# Redesigning a Minibinder for a Viral WD Repeat Protein

The target is a WD repeat protein from Marseillevirus.

Target sequence: MAYCVSVNADESCVLFGLEKGFKVYDVKTQKLLLWRDVGPVTAVRILSKSNILAFVGFDKRKLTFWNDETKKRSAEIAFPKTITQFLFGRNKMIVSTDEKTYLYDLETLKLLGGYETTQNPHGSISVNDDRSQHVFAFPGMKQGYVHIIKNGISSFVKAHEGVLRFLSLNREGNLLATCSEKGTAVRVFDTVSGERVANFRRGKTETKINHISWSKDSKFLCVSSERGTSHVFRINKAPRTSSLSGILPDPLSDYANSESSWCLARYLHPKGISIISDSSLKHFSVDGYVAECIVPESGGEALFLEQRKL

Starting binder, a 74-residue minibinder: GLDEKVEELGRRVRRESGYPITYDILRRYIRMRAEEMDADEIASSLARNLRLKDPSLKELLREVVRRVHRRLFG

Here is the predicted structure of the unmutated complex.
Amino acid sequence: MAYCVSVNADESCVLFGLEKGFKVYDVKTQKLLLWRDVGPVTAVRILSKSNILAFVGFDKRKLTFWNDETKKRSAEIAFPKTITQFLFGRNKMIVSTDEKTYLYDLETLKLLGGYETTQNPHGSISVNDDRSQHVFAFPGMKQGYVHIIKNGISSFVKAHEGVLRFLSLNREGNLLATCSEKGTAVRVFDTVSGERVANFRRGKTETKINHISWSKDSKFLCVSSERGTSHVFRINKAPRTSSLSGILPDPLSDYANSESSWCLARYLHPKGISIISDSSLKHFSVDGYVAECIVPESGGEALFLEQRKL
Amino acid sequence: GLDEKVEELGRRVRRESGYPITYDILRRYIRMRAEEMDADEIASSLARNLRLKDPSLKELLREVVRRVHRRLFG
Repeated sequence: MAYCVSVNADESCVLFGLEKGFKVYDVKTQKLLLWRDVGPVTAVRILSKSNILAFVGFDKRKLTFWNDETKKRSAEIAFPKTITQFLFGRNKMIVSTDEKTYLYDLETLKLLGGYETTQNPHGSISVNDDRSQHVFAFPGMKQGYVHIIKNGISSFVKAHEGVLRFLSLNREGNLLATCSEKGTAVRVFDTVSGERVANFRRGKTETKINHISWSKDSKFLCVSSERGTSHVFRINKAPRTSSLSGILPDPLSDYANSESSWCLARYLHPKGISIISDSSLKHFSVDGYVAECIVPESGGEALFLEQRKL
Repeated sequence: GLDEKVEELGRRVRRESGYPITYDILRRYIRMRAEEMDADEIASSLARNLRLKDPSLKELLREVVRRVHRRLFG
């Protein structure tokens, strides 16, 4: 059983951290791309489909870069606290510790900025995958607030009352999906205006959200949870008019106006992540299995197709 | 032949239910269910899961499932 399962920025690769190294698979073909024994790997990411990877071993304060062309460790960055999450964007990197988030330029490995945050025990951070638009999202100084940096300009959004659990920017970086530790609501914000463009109801029962996947065209959002379900939501970017919210923005109003999922996939491994692409939902789990479901064009229940070992 | 029938099935199922059914999807679904179901049971199960209502489409599905099952298992 792997220590972790993760994806690269455009979700073209899925990665497994293992006691004896890491594996990288192509998501579409499910072919093994890389397998290296670098010792224990508890977190790993790959830059696009390149030869550049970064991983964390048992020393959770050290981020190690691996160059797979030379088969050598190429750099290390040591942090004063435990790394809770790190992600690559197109040419940027974001790294979190519990109360601080660091932004890096990947071409130079220079620190672009360090930001104090409220507690971030889940490593709720995001960076988009675009060469010209550079967007970062991470917790603000107050619980439930997201600090957004778009092309060097800061803004803030109040996304939830509780502790943030997962943040996910779409590729363009113009939309941000959020959830809290409750995992009952998923919200989407415009990263320029800060306006909430969607408020989704995942479910009544609280759960840990494992992953939020954007379709490439940003029309769909897939949310994976430890309840073994993945909920697919359809994104409608219709402009918000003031009269549409004739009901006051309070918790009861938000619940009444929330949207349920467009498609639901069930009976998935609880320690996995779902990726949505075309009409397919692929769920990769720490036991090394992939489950594939067919997403109907009309929405509704996903058709379970098969499950196999990678 | 079978290829033409699978293409016809795919078009009609997509139109009626929205599911993009292909030969590869049929083969994988049939293989997974075959340990517990015969070909006719598999076809009935799939028709229910796809929410098909048109009797002629259900019969086409049954025919195609039988032929794919035969190709897979002899």

Everything said here about structure and binding is computed, not measured in an experiment.

## Y19W + P20V + L50M

Problem: Three edits are made to the starting design, the best design so far. Tyr19 and Pro20 sit in the loop between helices 1 and 2, and Leu50 is in helix 3. Do a larger ring, a freer loop and a more flexible side chain help?

Solution: This variant is predicted to destabilize the complex, so the starting design stays. There, the binder's Tyr19 packs on the target's Pro296 and Leu303 and its side chain hydrogen-bonds to the backbone of Glu301; Pro20 packs on Ile294, and Leu50 only grazes Leu303. The model finds no reliable placement for the variant, so its new contacts cannot be read. Trp may be too bulky here, but the edits are not separated.

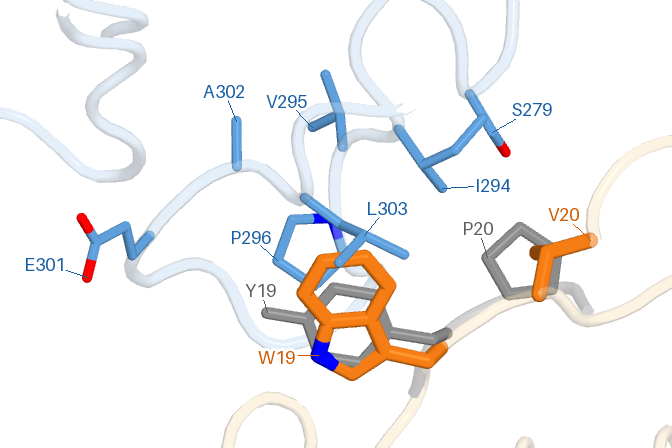
Close-up of Y19W and P20V laid onto the earlier design's pose, with the old side chains gray, the new ones orange and target residues including Ile294, Pro296 and Leu303 blue. The close-ups each come from a single predicted structure, whose polar contacts are dashed; the description keeps to bonds found in a majority of the models.

## M32Q + N49D

Problem: Met32 lies in helix 2 and Asn49 in helix 3. What happens when the first becomes polar and the second acidic?

Solution: The pair is expected to be a weaker binder than the best design so far, and neither edit is kept. Met32 packs on the target's Phe304, Leu305 and Glu306, while Asn49 has only marginal contact with Leu303. No trustworthy pose emerges for the variant. A plausible reason is that polar Gln and charged Asp are poor partners for greasy neighbors.

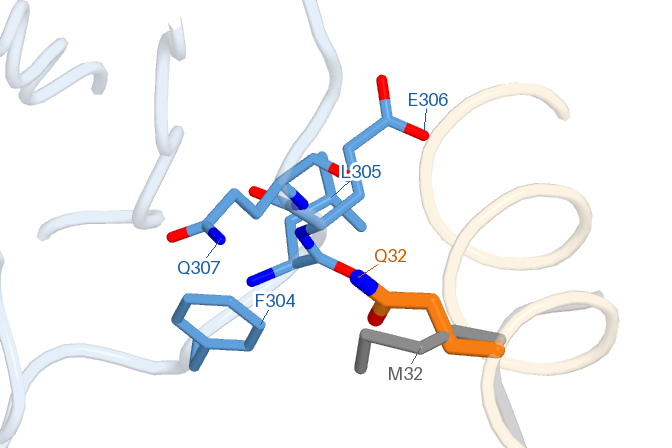
Close-up of M32Q laid onto the earlier design's pose, with target residues Phe304, Leu305, Glu306 and Gln307.

## Y19I + P20V + Y29W

Problem: The loop is edited again, now with Ile at position 19, and Tyr29 in helix 2 becomes Trp. Can a branched aliphatic side chain replace the loop's aromatic ring?

Solution: It is predicted to be deleterious, and the starting design remains the best so far. Tyr19 supplies packing on Pro296 and Leu303 plus the bond to Glu301's backbone; Tyr29 merely skirts Leu303, Phe304 and Leu305. The variant's own interface is not modelled with confidence. Ile lacks both the ring and the hydroxyl of Tyr, which may matter, though P20V and Y29W could contribute too.

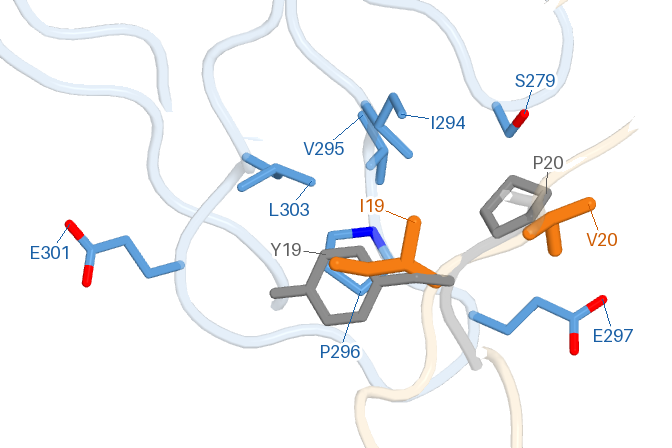
Close-up of Y19I and P20V, with target residues including Ile294, Pro296, Glu301 and Leu303.

## Y19F + N49K + R70K

Problem: Position 19 keeps its ring but loses its hydroxyl, Asn49 becomes a long basic residue, and Arg70 in helix 4 becomes Lys. Is the hydroxyl needed?

Solution: This variant is expected to be a far stronger binder, and all three edits are carried forward. Phe19 still packs on Pro296 and Leu303 without the hydrogen bond to Glu301. Lys49 now packs on Leu303, whereas residue 70 has no lasting target contact before or after. Elsewhere, the binder's Arg33 gains hydrogen bonds to the backbone of Phe304 and Leu305, and Arg51 gains one to the backbone of Glu301; Met32 no longer packs on Leu305. The new arginine bonds may outweigh the lost one, but no single edit can claim the gain.

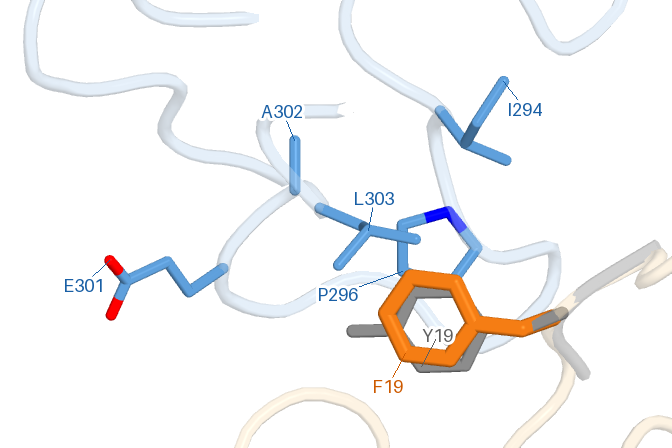
Close-up of Y19F, with target residues Ile294, Pro296, Glu301, Ala302 and Leu303.

## F19V + I21V

Problem: Both loop residues are trimmed to Val. How much side chain does this loop need?

Solution: The trimming is predicted to destabilize the complex strongly; Phe19 and Ile21 stay. In the best design so far, Phe19 packs on Pro296 and Leu303, and Ile21 lightly brushes Leu303. The variant yields no dependable pose. Val is smaller than Phe and has no ring, so lost packing at position 19 is a likely contributor.

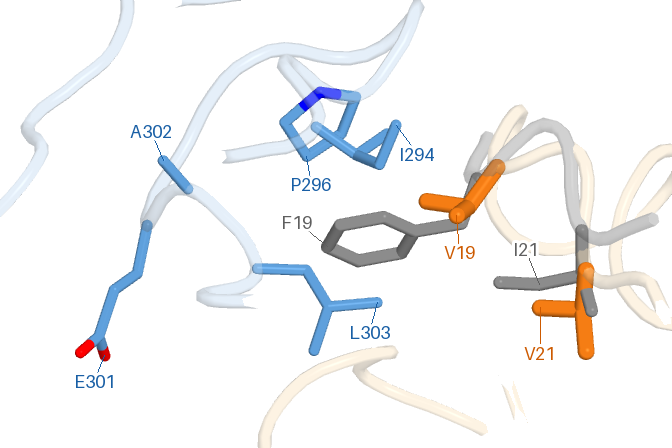
Close-up of F19V and I21V, with target residues Ile294, Pro296, Glu301, Ala302 and Leu303.

## R51K

Problem: Arg51 sits in the loop after helix 3. Will Lys, with the same charge, do the same job?

Solution: Lys51 is predicted to be deleterious, so Arg51 is retained. The Arg side chain hydrogen-bonds to the backbone of the target's Glu301; Lys makes no steady contact with the target. As this edit stands alone, the result belongs to it: positive charge by itself does not seem to be enough.

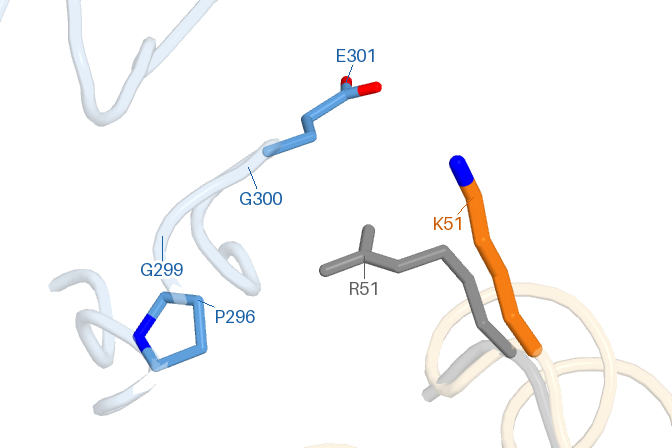
Close-up of R51K, with target residues Pro296, Gly299, Gly300 and Glu301.

## Y29F + M32A

Problem: Two helix 2 residues are reduced, one losing a hydroxyl and the other most of its side chain. Does the helix surface tolerate this?

Solution: The variant is predicted to stabilize the complex, and both edits join the best design so far. Phe29 packs on Leu303 and Leu305 just as Tyr29 does. Met32's packing on Glu306 shrinks to slight contact between Ala32 and Leu305 and Glu306. Ala may simply relieve an awkward pairing of a greasy side chain with an acid, though the two edits are not tested apart.

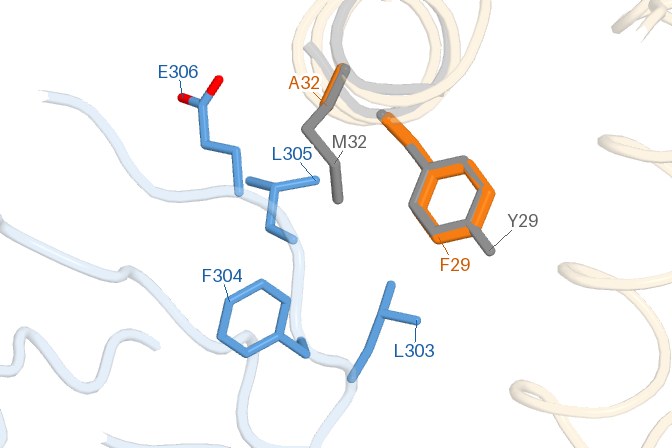
Close-up of Y29F and M32A, with target residues Leu303, Phe304, Leu305 and Glu306.

## H69Y

Problem: His69 is in helix 4. What does an aromatic Tyr do there?

Solution: It is expected to be a stronger binder, and Tyr69 is carried forward. Neither His69 nor Tyr69 holds a steady contact with the target, so the interface does not explain the improvement.

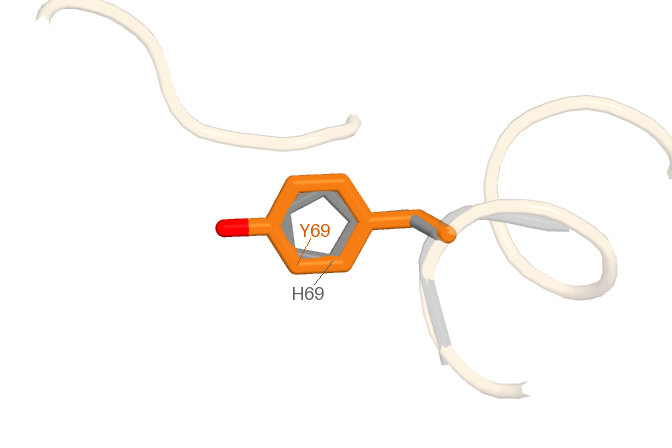
Close-up of H69Y, with no target residue close enough to be drawn.

## F19I + P20L

Problem: Ile returns at position 19, this time beside Leu20. Can two aliphatic residues serve this loop?

Solution: They are predicted to destabilize the complex, and Phe19 and Pro20 stay. Ile19 packs on Ile294 and Pro296 but gives up Leu303, and Leu20 loses Pro20's packing on Ile294. Ser17's backbone bond to Ser298, Ile25's packing on Ile294 and Phe29's packing on Leu303 vanish too. Replacing the ring and the rigid proline probably disturbs the loop's fit.

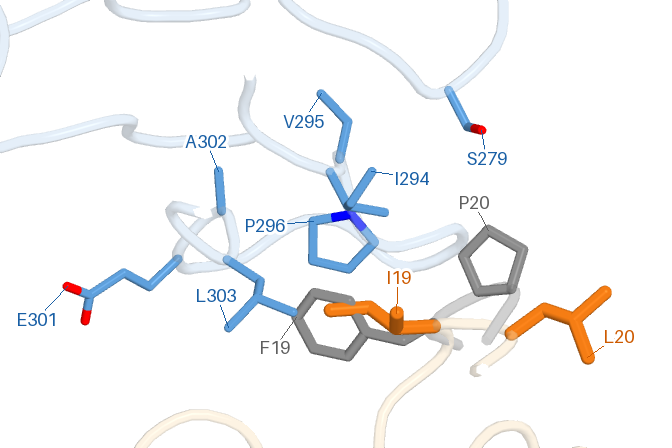
Close-up of F19I and P20L, with target residues including Ile294, Pro296, Glu301 and Leu303.

## S17T + F19Y + K49R

Problem: Tyr comes back at position 19, together with Thr at the end of helix 1 and Arg in helix 3. Is regaining the hydroxyl worthwhile?

Solution: The combination is expected to be a far weaker binder, and none of it is adopted. Thr17 keeps the backbone bond to Ser298, Arg49 still packs on Leu303, and Tyr19 packs as Phe19 did while regaining its bond to Glu301's backbone. Arg51, however, trades its bond to that backbone for a salt bridge with Glu301, and Phe29 stops packing on Leu303. Tyr19 and Arg51 may compete for Glu301, but these contacts hardly account for so large a drop.

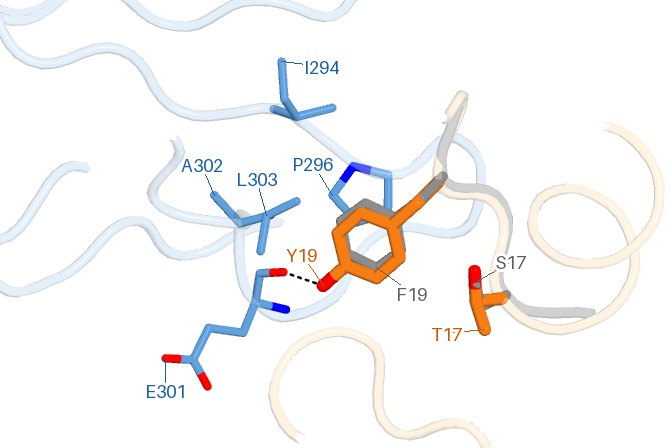
Close-up of F19Y and S17T, with target residues Ile294, Pro296, Glu301, Ala302 and Leu303.

## R15K

Problem: Arg15 in helix 1 is exchanged for Lys. Does the choice of basic residue matter here?

Solution: The edit is predicted to be neutral, and the best design so far keeps Arg15. Neither side chain has a steady target contact, which fits the lack of effect.

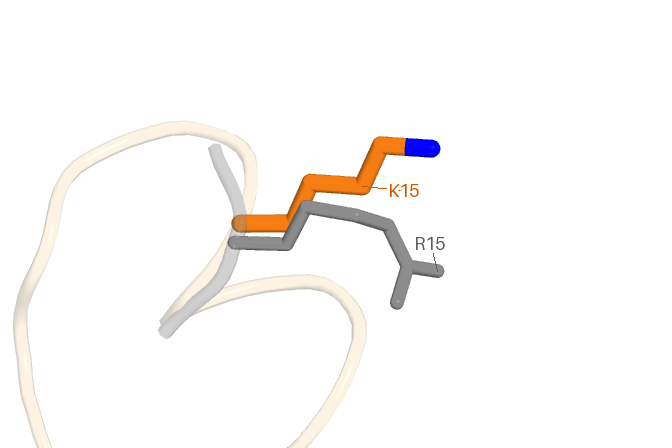
Close-up of R15K, with no target residue close enough to be drawn.

## I25R + A32Q

Problem: Two helix 2 positions receive long polar side chains. Can new polar contacts pay for a lost greasy one?

Solution: The variant is predicted to be strongly deleterious; Ile25 and Ala32 stay. Ile25 packs on Ile294. Arg25 does too, and adds Leu305 and hydrogen bonds to Ser279 and the backbone of Asp278. Gln32 packs on Phe304 and Glu306 and bonds to the backbone of Gln307. Yet Phe29 loses Leu303 and Arg51 loses Glu301's backbone. Burying polar groups may be costly, since the contacts gained do not predict the outcome.

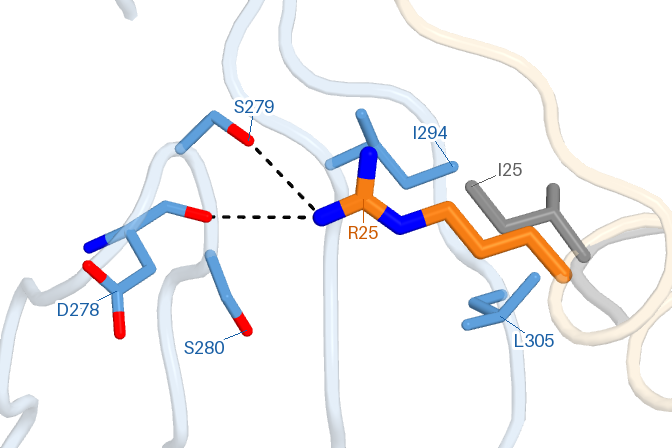
Close-up of I25R, with target residues Asp278, Ser279, Ser280, Ile294 and Leu305.

## R33E + R51E

Problem: Two arginines, one in helix 2 and one in the loop after helix 3, become acidic. What does reversing their charge do?

Solution: It is predicted to destabilize the complex greatly, and both arginines remain. Arg33 hydrogen-bonds to the backbone of Phe304 and Leu305, Arg51 to that of Gly299 and Glu301. The variant has no well-defined interface. Glu would likely be repelled by the acidic residues on this face of the target.

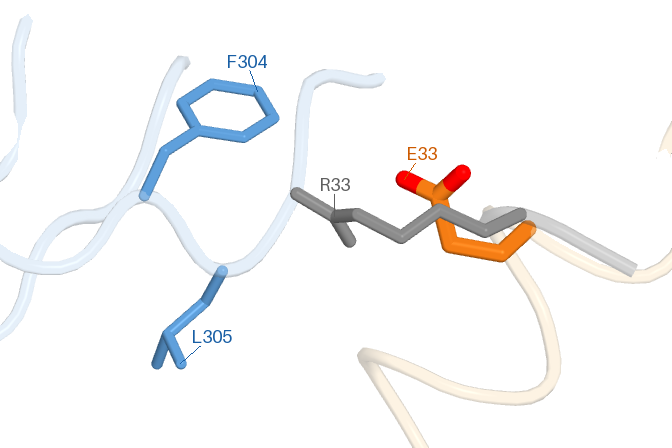
Close-up of R33E, with target residues Phe304 and Leu305.

## R14I + R28N

Problem: Arg14 in helix 1 and Arg28 in helix 2 both lose their charge. Can the interface do without them?

Solution: This is expected to be a much weaker binder, so both arginines are kept. Arg14 packs on and forms a salt bridge with Glu297; Ile14 only packs. Arg28 bridges Glu292 and Glu306, while Asn28 hydrogen-bonds to Glu292 and the backbone of the target's own Lys28. The binder shifts, losing Ser17's bond to Ser298, Phe29's packing on Leu303 and Arg33's bond to Phe304. Loss of charge pairing is the simplest inference.

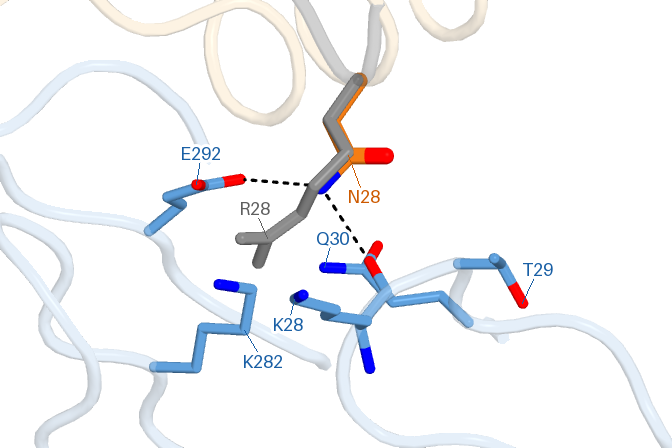
Close-up of R28N, the old binder laid onto the new pose, with target residues Lys28, Thr29, Gln30, Lys282 and Glu292.

## S17T + F19E

Problem: Thr17 reappears, now with an acid at position 19. Will the loop accept charge?

Solution: The pair is predicted to be highly deleterious, and Ser17 and Phe19 stay. Phe19's packing on Pro296 and Leu303 has no readable replacement, as the variant's pose is uncertain. A charged Glu is an unlikely match for those nonpolar residues.

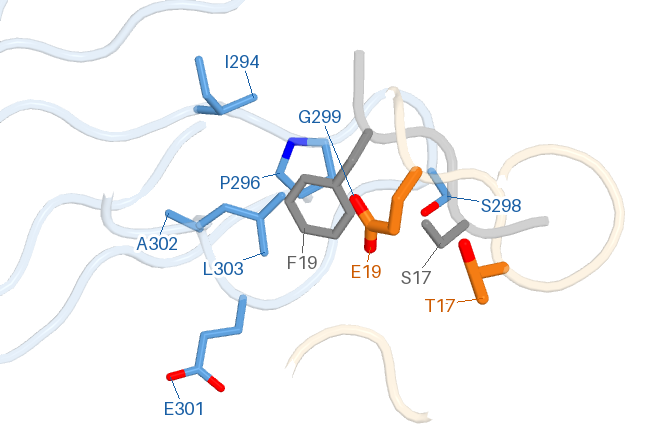
Close-up of F19E and S17T, with target residues including Pro296, Ser298, Glu301 and Leu303.

## D3E + E35S

Problem: Asp3 is in helix 1 and Glu35 in the loop after helix 2. Do a longer acid and the removal of another change anything?

Solution: The variant is predicted to be beneficial, and both edits are carried forward. Neither position has a steady target contact before or after, so the interface gives no reason for the gain.

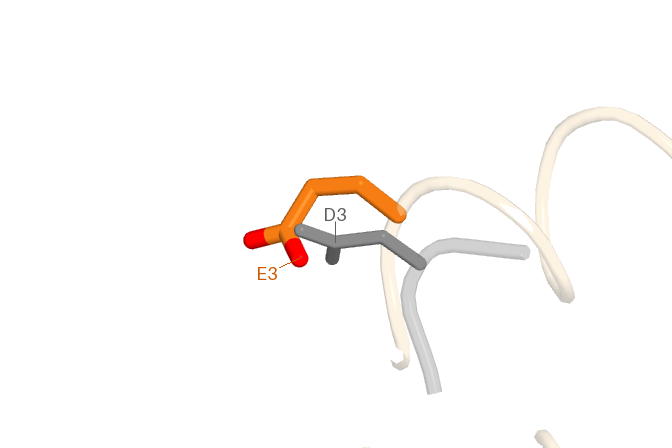
Close-up of D3E, with no target residue close enough to be drawn.

## The best design overall

The best design carries D3E + Y19F + Y29F + M32A + E35S + N49K + H69Y + R70K and is expected to be a far stronger binder than the starting design.

Final binder: GLEEKVEELGRRVRRESGFPITYDILRRFIRARASEMDADEIASSLARKLRLKDPSLKELLREVVRRVYKRLFG

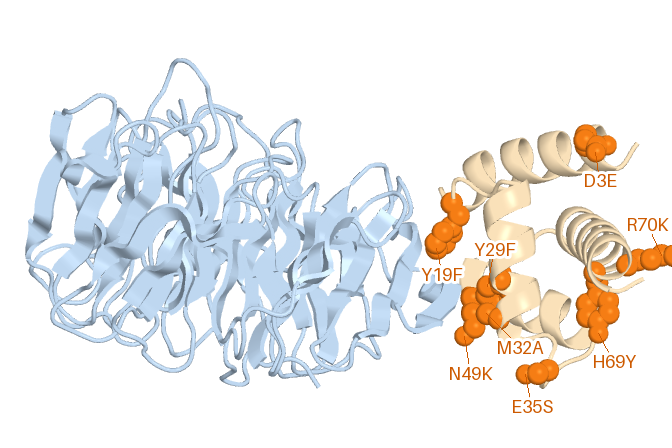
The whole final complex, with the target pale blue, the binder pale orange and the side chains that differ from the start shown as orange spheres.

## What this target wants from a binder

The predictions favor Phe at position 19, set against the target's Pro296 and Leu303. Trp, Ile, Val, Glu and a return to Tyr all appear in weaker variants, though always with other edits. Beside it, Pro20 and Ile25 suit Ile294; replacing either is disfavored, again only in combinations. Phe29 adds packing on Leu303 and Leu305.

Around this greasy patch, the predictions favor arginines. Arg14 and Arg28 pair with the target's acids Glu297, Glu292 and Glu306, while Arg33 and Arg51 reach backbone. Only Arg51 is tested alone, and even Lys falls short there. Acidic replacements at 33 and 51 look especially risky.

Position 32 seems to prefer small Ala to Gln, and position 49 does best with Lys, though neither is isolated. The main things to avoid are charge in the position 19 loop, loss of the arginines, and trust in contact gains alone: some variants add polar contacts and are still predicted to bind far more weakly.